# A minibinder interface on Glr4189 from Gloeobacterales

The binder covers a surface of the Glr4189 protein made up of one face of a helix, the neighbouring strands and loops, and the C-terminal tail. All structures and binding outcomes here are predictions from modelling, not measurements.

Target sequence: MEGALLVVLTTVPDHASGIAIARTLVERRLVACAQLLPPMVSVFIWQDKLSTETEQLLLLKVPAKFYAVLEVALGELHPYDVPEIVALEAVRVAESYLGWAAAQTSTSALPPV

Starting binder sequence: QRRRPSSRRERRLRMLETMARGYRELERQLEEAERRRREAGGEEAEELAEDERIFRAQMEHLAEEMLRVYRAQ

Structure prediction before any mutation:
């Protein structure tokens, strides 16, 4: 089985939006775990202007088979018009953790009618 | 700052594009699972059959959502 687990990174503007996204994704069983990190400083050039902003990183642990649906869900839930979403393949995962993560998403809920 | 204002039409088109990409990726995953299952046996074949059911359900969901977004207005 190729790329069994992904670590997906996305950046959110504040704690409230990060928690709302994290809770929704876990409730839908689209991710096994969502971790919102403490505030950080983002530095980048936007529209030819050097910008400094406070943001928070959201880390998502998700089986690779759910990535396509996860990206759609993030597009719906994310407050940014074009959110940063980066998926990293886990080259090695502890067996017990991989099993737990698969179990948390084994009933990935499609929305009820 | 990265909350760029964009028109309702632009946001709808981007959402539809994202859903379409997701749908095409699910199609590729479904086709690959079907192909591997024809060559697999036993437990591997059962796992691939379950993956096929998951991918089909996700594709059905996305198709419904794309129609809803497309027909909004």
């Amino acid at each position: 089985m190729e790329g069994a687990l992904l670590v997906v990174l996305t950046t959110v503007p504040d704690h409230a939006s990060g928690i709302a996204i994290a809770r929704t994704l876990v409730e839908r069983r689209l991710v096994a775990c969502a971790q919102l990190l403490p505030p950080m400083v983002s530095v980048f050039i936007w529209q030819d202007k050097l910008s400094t902003e406070t943001e928070q990183l959201l880390l998502l642990k998700v089986p690779a088979k759910f990535y396509a649906v996860l990206e759609v869900a993030l597009g719906e839930l994310h407050p940014y018009d074009v959110p940063e979403i980066v998926a990293l393949e886990a080259v090695r995962v502890a067996e017990s953790y991989l099993g737990w993560a698969a179990a948390q998403t084994s009933t990935s809920a499609l929305p009820p009618v | 700052q990265r909350r760029r204002p964009s028109s309702r039409r632009e946001r709808r088109l981007r959402m539809l594009e994202t859903m379409a990409r997701g749908y095409r990726e699910l199609e590729r995953q479904l086709e690959e699972a079907e192909r591997r299952r024809r060559e697999a046996g036993g437990e591997e074949a059962e796992e691939l059959a379950e993956d096929e059911r998951i991918f089909r359900a996700q594709m059905e969901h996305l198709a419904e959502e794309m129609l809803r977004v497309y027909r909004a207005q």

The 73-residue binder lays two helices against the target helix spanning K65 to E76, while its N-terminal loop reaches target F44, W46 and Y80. Substituted positions always belong to the binder. Each trial is compared with the baseline, the best design up to that point.

## The N-terminal loop and helix 2

Trial 1 combines R to K at position 4, D to N at position 51 and L to K at position 62. The original residues respectively rest on target W46, form a salt bridge with target K65 and pack against target V72. The modelled interaction gets much weaker, and no reliable pose emerges. Losing a charge pair or placing lysine against a nonpolar surface could each be responsible.

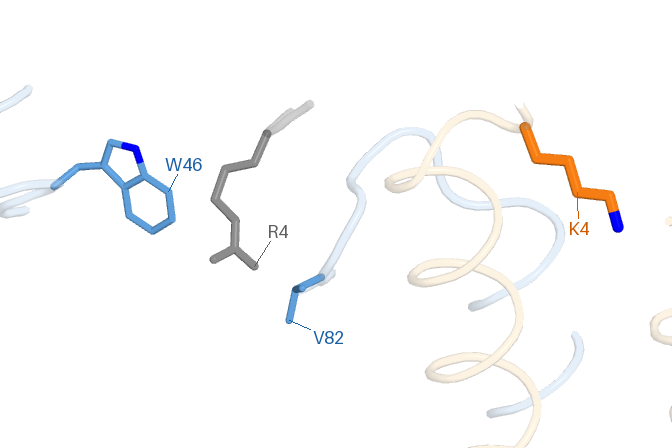
R to K at position 4 near target W46 and V82, with the variant laid onto the earlier pose (old side chain gray, new orange, target residues blue). The close-ups each come from a single predicted structure, whose polar contacts are dashed; the text goes by what most predictions agree on, which may be fewer bonds.

Trial 2 makes three substitutions in helix 2: R to E at position 53, I to L at position 54 and E to R at position 65. Binder R53 has no lasting contact, I54 lies on target F66, and E65 sits near the like-charged target E76. The set is predicted to boost binding and becomes the baseline. Binder L54 now touches target K65, F66 and T107, R65 pairs with target E76, and E53 makes no steady contact. Relieved repulsion and broader packing are both plausible contributors.

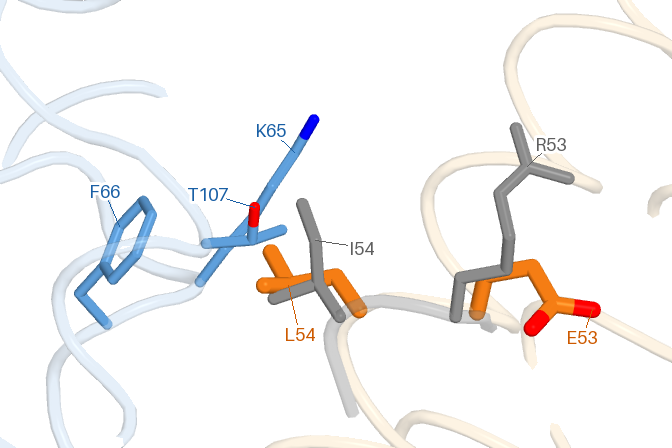
I to L at position 54 and R to E at position 53, with target K65, F66 and T107.

Trial 3 pairs R to M at position 3, where arginine lies against target Y80, with R to N at position 36, where it grazes target M1. Predicted binding is essentially unchanged, so the baseline stands. Binder M3 settles on target W46 and V82, and N36 has no stable partner. The loop appears to exchange one packing arrangement for a comparable one.

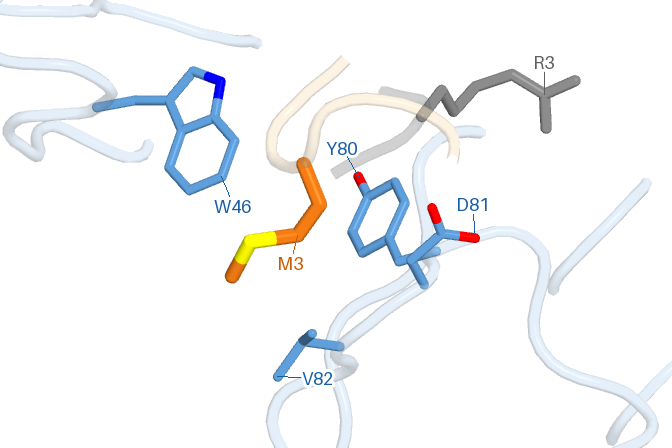
R to M at position 3 with target W46, Y80, D81 and V82, the old binder laid onto the new pose.

## Around target K65 and A68

Trial 4 substitutes Q to L at position 29, a helix 1 residue that only brushes target A64. This is predicted to diminish binding sharply, and the binder cannot be placed with confidence. So marginal a contact does not explain the loss.

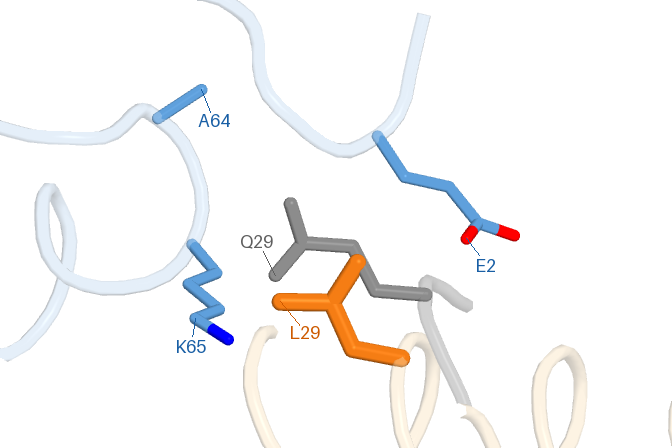
Q to L at position 29, with target E2, A64 and K65.

Trial 5 combines L to V at position 26 with L to K at position 62. The leucines cover target A68 and V72, respectively. The modelled interaction becomes far weaker, with no dependable pose. Valine has less reach than leucine and is less favorable in helices. However, binder K62 is shared with trial 1, which suggests, without isolating it, that charge is poorly accommodated against target V72.

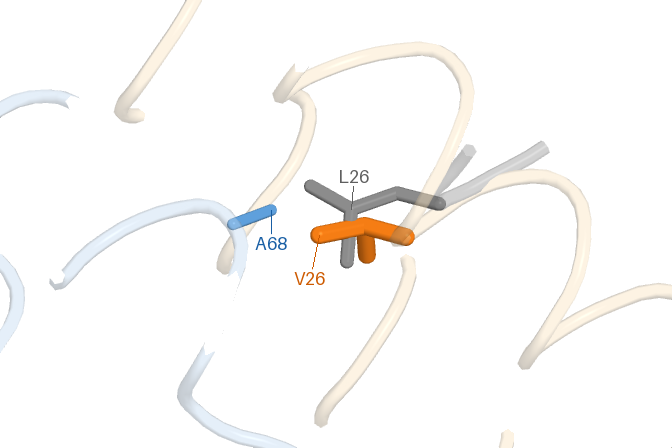
L to V at position 26 beside target A68, with the variant laid onto the earlier pose.

Trial 6 introduces F to R at position 55, where the ring packs against target K65. The substitution is predicted to diminish binding and is dropped. Arginine still touches target K65 and adds a salt bridge to target E2. That pair probably cannot compensate for removing an aromatic face from the lysine's hydrocarbon stem and putting a positive charge beside it.

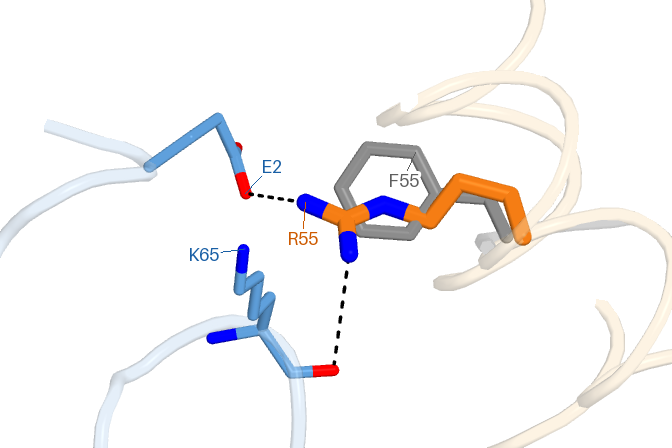
F to R at position 55, with target E2 and K65.

## Helix 2 and the target's C-terminal tail

Trial 7 substitutes H to Y at position 61, where histidine contacts target L110. The modelled interaction gets stronger, and tyrosine is carried forward. It packs against target V69, P111 and V113. Binder R68 also gains a hydrogen bond to the backbone of target V113, while binder R2 leaves target F44. The larger ring likely helps by spanning nonpolar surfaces on both the target's helix and its tail.

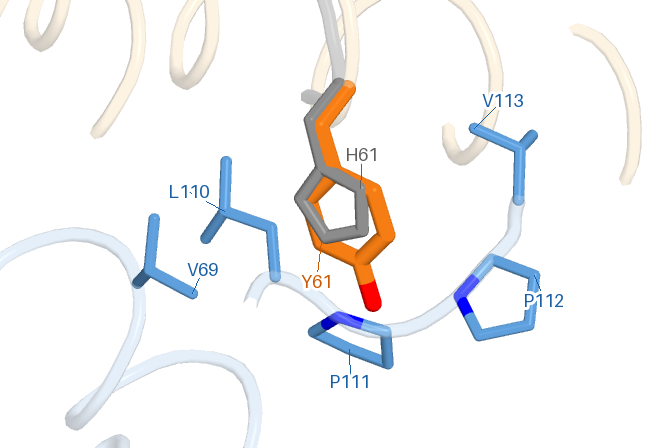
H to Y at position 61, with target V69, L110, P111, P112 and V113.

Trial 8 combines Q to L at position 58 with R to M at position 65. The glutamine touches target V69 and hydrogen-bonds to the backbone of target K65, and the arginine forms a salt bridge with target E76. Together the substitutions are predicted to boost binding, and both enter the baseline. Binder L58 packs on target F66, V69 and T107, M65 on target V72 and V113, and L62 now reaches target V69. Binder L54 loses target T107, and R68 loses its hydrogen bond to the tail. A more continuous nonpolar face seems to outweigh the lost polar bonds, although neither substitution can be credited alone.

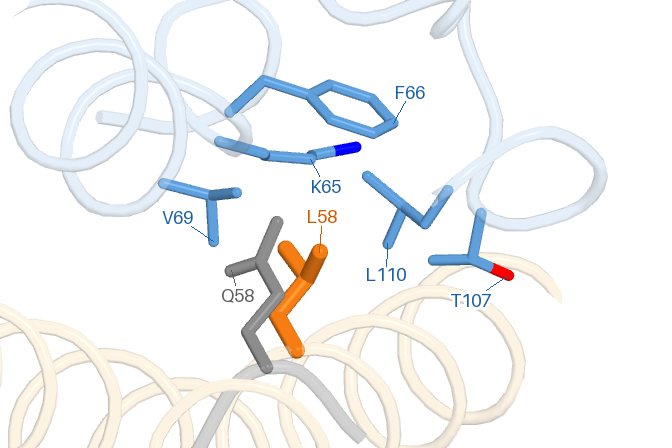
Q to L at position 58, with target K65, F66, V69, T107 and L110.

Trial 9 makes R to H at position 14, which only skims target D81, and E to M at position 64, which rests on target V113. The modelled interaction holds level, and neither is kept. Binder H14 has no steady contact, M64 stays on target V113, and M65 slips off target V72. Extra hydrophobicity at the tip of the tail may add little, or may be offset by those losses.

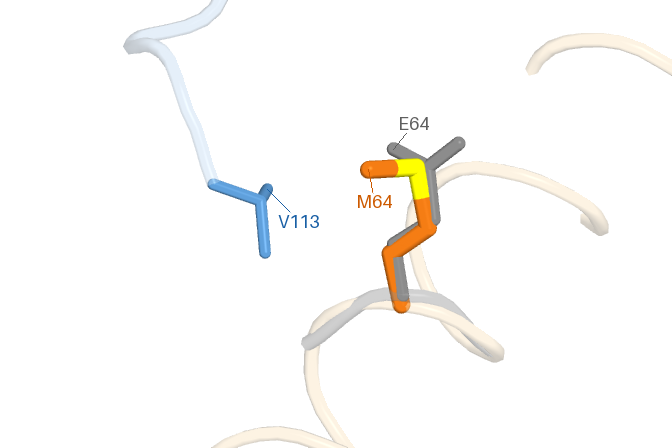
E to M at position 64, with target V113.

## The interface rim and the patch around target F66

Trial 10 applies Q to L at position 29 to the current baseline, in which the glutamine lightly touches target K65. Predicted binding stays about the same, and the baseline is retained. The leucine finds no lasting partner. The contrast with trial 4 may mean that the revised helix 2 makes the pose more tolerant, though the contacts do not establish this.

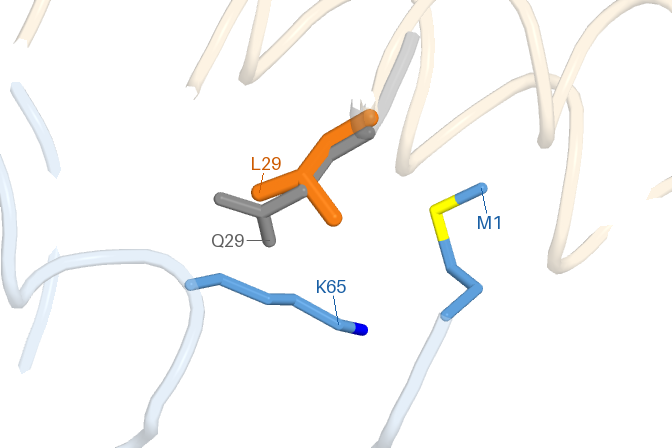
Q to L at position 29, with target M1 and K65.

Trial 11 combines R to Q at position 2, R to H at position 14 and R to Y at position 68. Binder R2 packs on target F44 and pairs with target E55, R14 grazes target D81, and R68 lies on target V113. The modelled interaction gets weaker, so the set is discarded. Binder Q2 moves to target W46, R3 takes over target F44, H14 makes no steady contact, and Y68 remains on target V113. Since H14 was tolerated in trial 9, the lost salt bridge at position 2 is a reasonable suspect, but position 68 cannot be excluded.

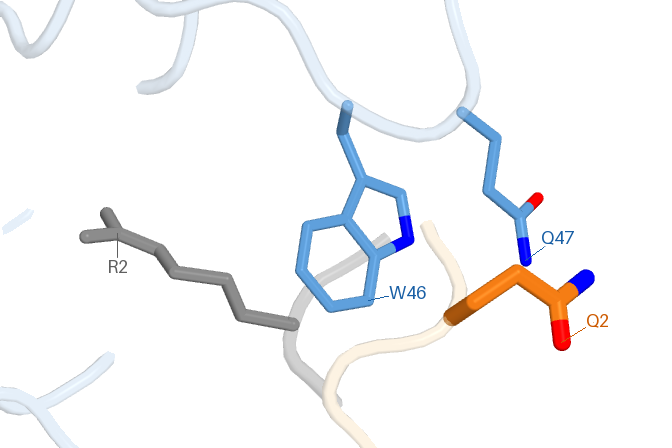
R to Q at position 2 with target W46 and Q47, the old binder laid onto the new pose.

Trial 12 substitutes L to F at position 54, where leucine packs against target K65 and F66. This is predicted to diminish binding greatly. Phenylalanine keeps those partners and adds target T107, and binder Y61 gains a hydrogen bond to the backbone of target P111. However, binder D51, L58 and Y61 lose their packing on target K65, F66 and V69, respectively. The rigid ring probably displaces its neighbours along helix 2.

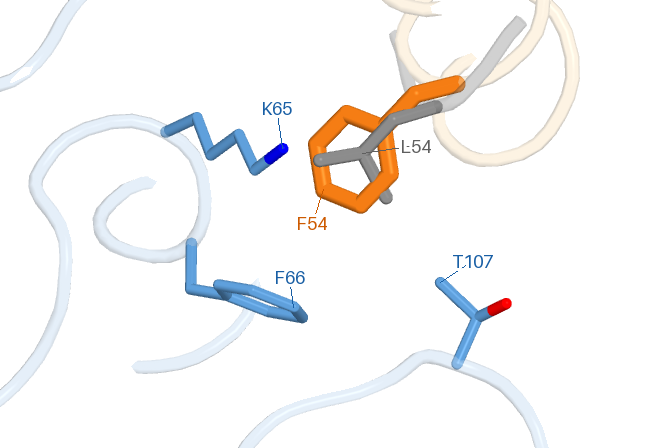
L to F at position 54, with target K65, F66 and T107.

Trial 13 introduces R to A at position 36, where arginine now forms a salt bridge with target E2. Predicted binding shows no appreciable change, and the baseline stays. Alanine makes no steady contact, suggesting that this peripheral charge pair contributes little.

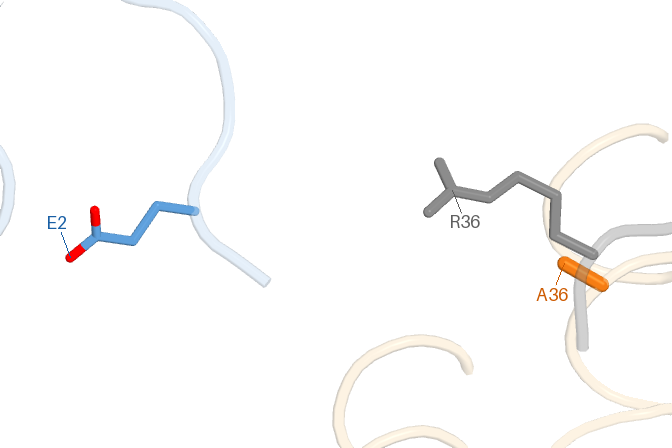
R to A at position 36, with target E2.

Trial 14 combines Q to S at position 1, R to I at position 36 and Y to F at position 61. Binder Q1 hydrogen-bonds to target E53, R36 pairs with target E2, and Y61 covers target V69, L110 and V113. The combination is predicted to diminish binding and is not adopted. Binder S1 only brushes target W46, I36 has no stable partner, and F61 keeps the tyrosine's packing while adding target P111. Trial 13 argues against the lost salt bridge as the cause, leaving the N-terminal hydrogen bond, the tyrosine hydroxyl or isoleucine itself as candidates.

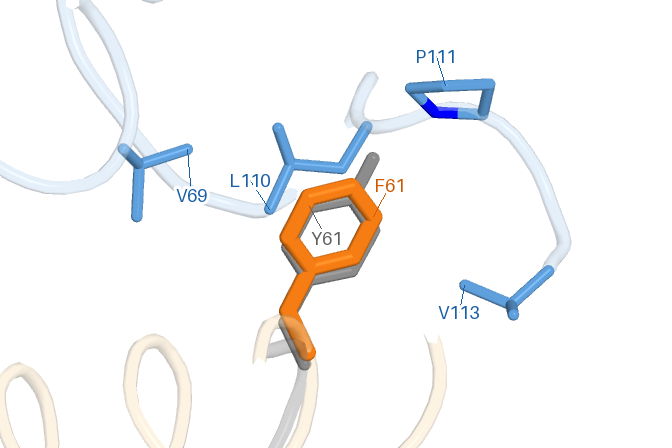
Y to F at position 61, with target V69, L110, P111 and V113.

Trial 15 substitutes L to H at position 54, replacing the leucine on target K65 and F66. The modelled interaction gets markedly weaker. Histidine packs on and hydrogen-bonds to target K65 but leaves target F66, and binder D51 again loses its packing on that lysine. New contacts from binder R14 to the backbone of target D81 and from binder A57 to target T107 do not compensate. With trial 12, this suggests that the site suits a branched aliphatic side chain better than a flat ring.

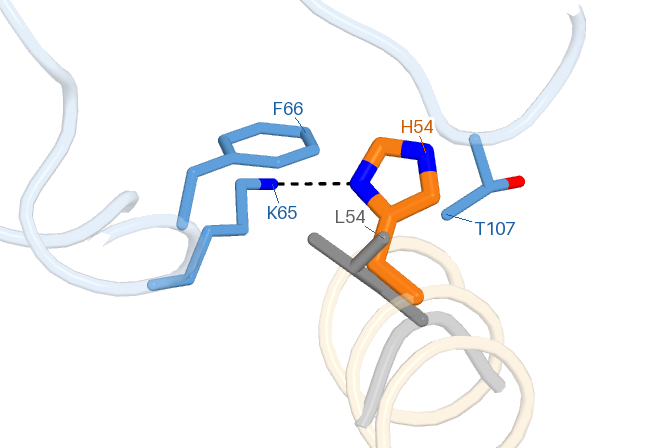
L to H at position 54, with target K65, F66 and T107.

Trial 16 pairs D to Y at position 51 with L to M at position 58. The aspartate both packs against and forms a salt bridge with target K65, and the leucine sits among target F66, V69 and T107. Predicted binding falls steeply, leaving no trustworthy pose. As in trial 1, the charge pair with target K65 is removed, a plausible cause, although a poorer fit of methionine may also contribute.

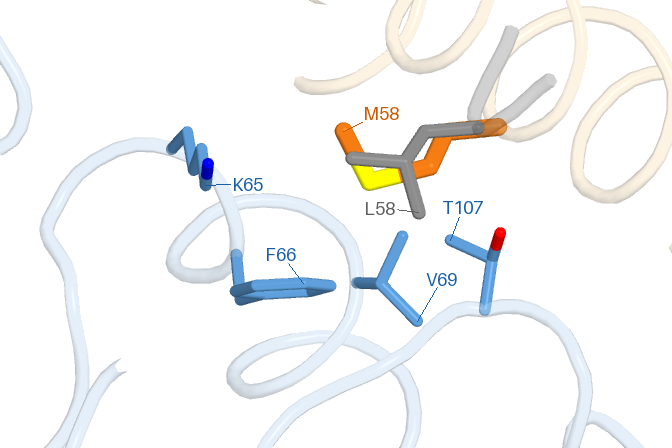
L to M at position 58, with target K65, F66, V69 and T107.

## The complete interface

The best design is the one from trial 8, which carries binder E53, L54, L58, Y61 and M65. It is predicted to bind far more strongly than the starting design, with a confidently modelled interface.

Final binder sequence: QRRRPSSRRERRLRMLETMARGYRELERQLEEAERRRREAGGEEAEELAEDEELFRALMEYLAEMMLRVYRAQ

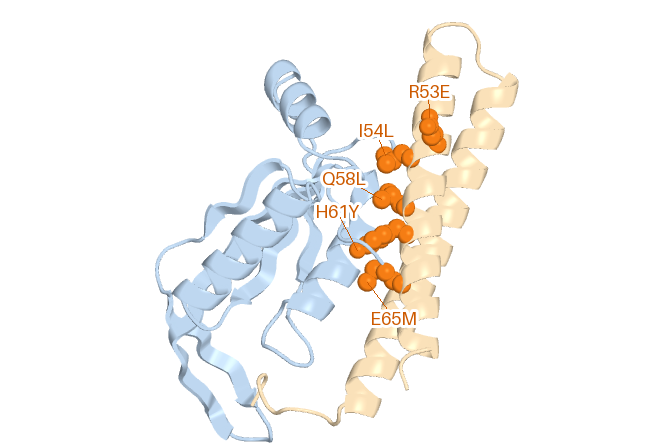
The final complex, with the target pale blue, the binder pale orange and side chains that differ from the start as orange spheres.

The predictions favor a continuous nonpolar face on helix 2 over target F66, V69, V72 and the tail. It consists of leucines at positions 54, 58 and 62, tyrosine at 61 and methionine at 65, with helix 1 packing alongside through T18, M19 and L26. Target K65 appears best served by phenylalanine at position 55 and aspartate at 51. In the binder's loop, the models support keeping Q1 and R2 opposite target E53 and E55. The evidence for rings at position 54 and for positions 55 and 61 comes from single substitutions, while the other preferences rest on combined ones or on contacts alone.

The predictions disfavor phenylalanine or histidine at position 54, arginine at 55 and, less certainly, lysine at 62 or loss of the acid at 51. Positions 3, 14, 36 and 64 appear more permissive. An added salt bridge or hydrogen bond is not expected to pay for disturbing the central packing.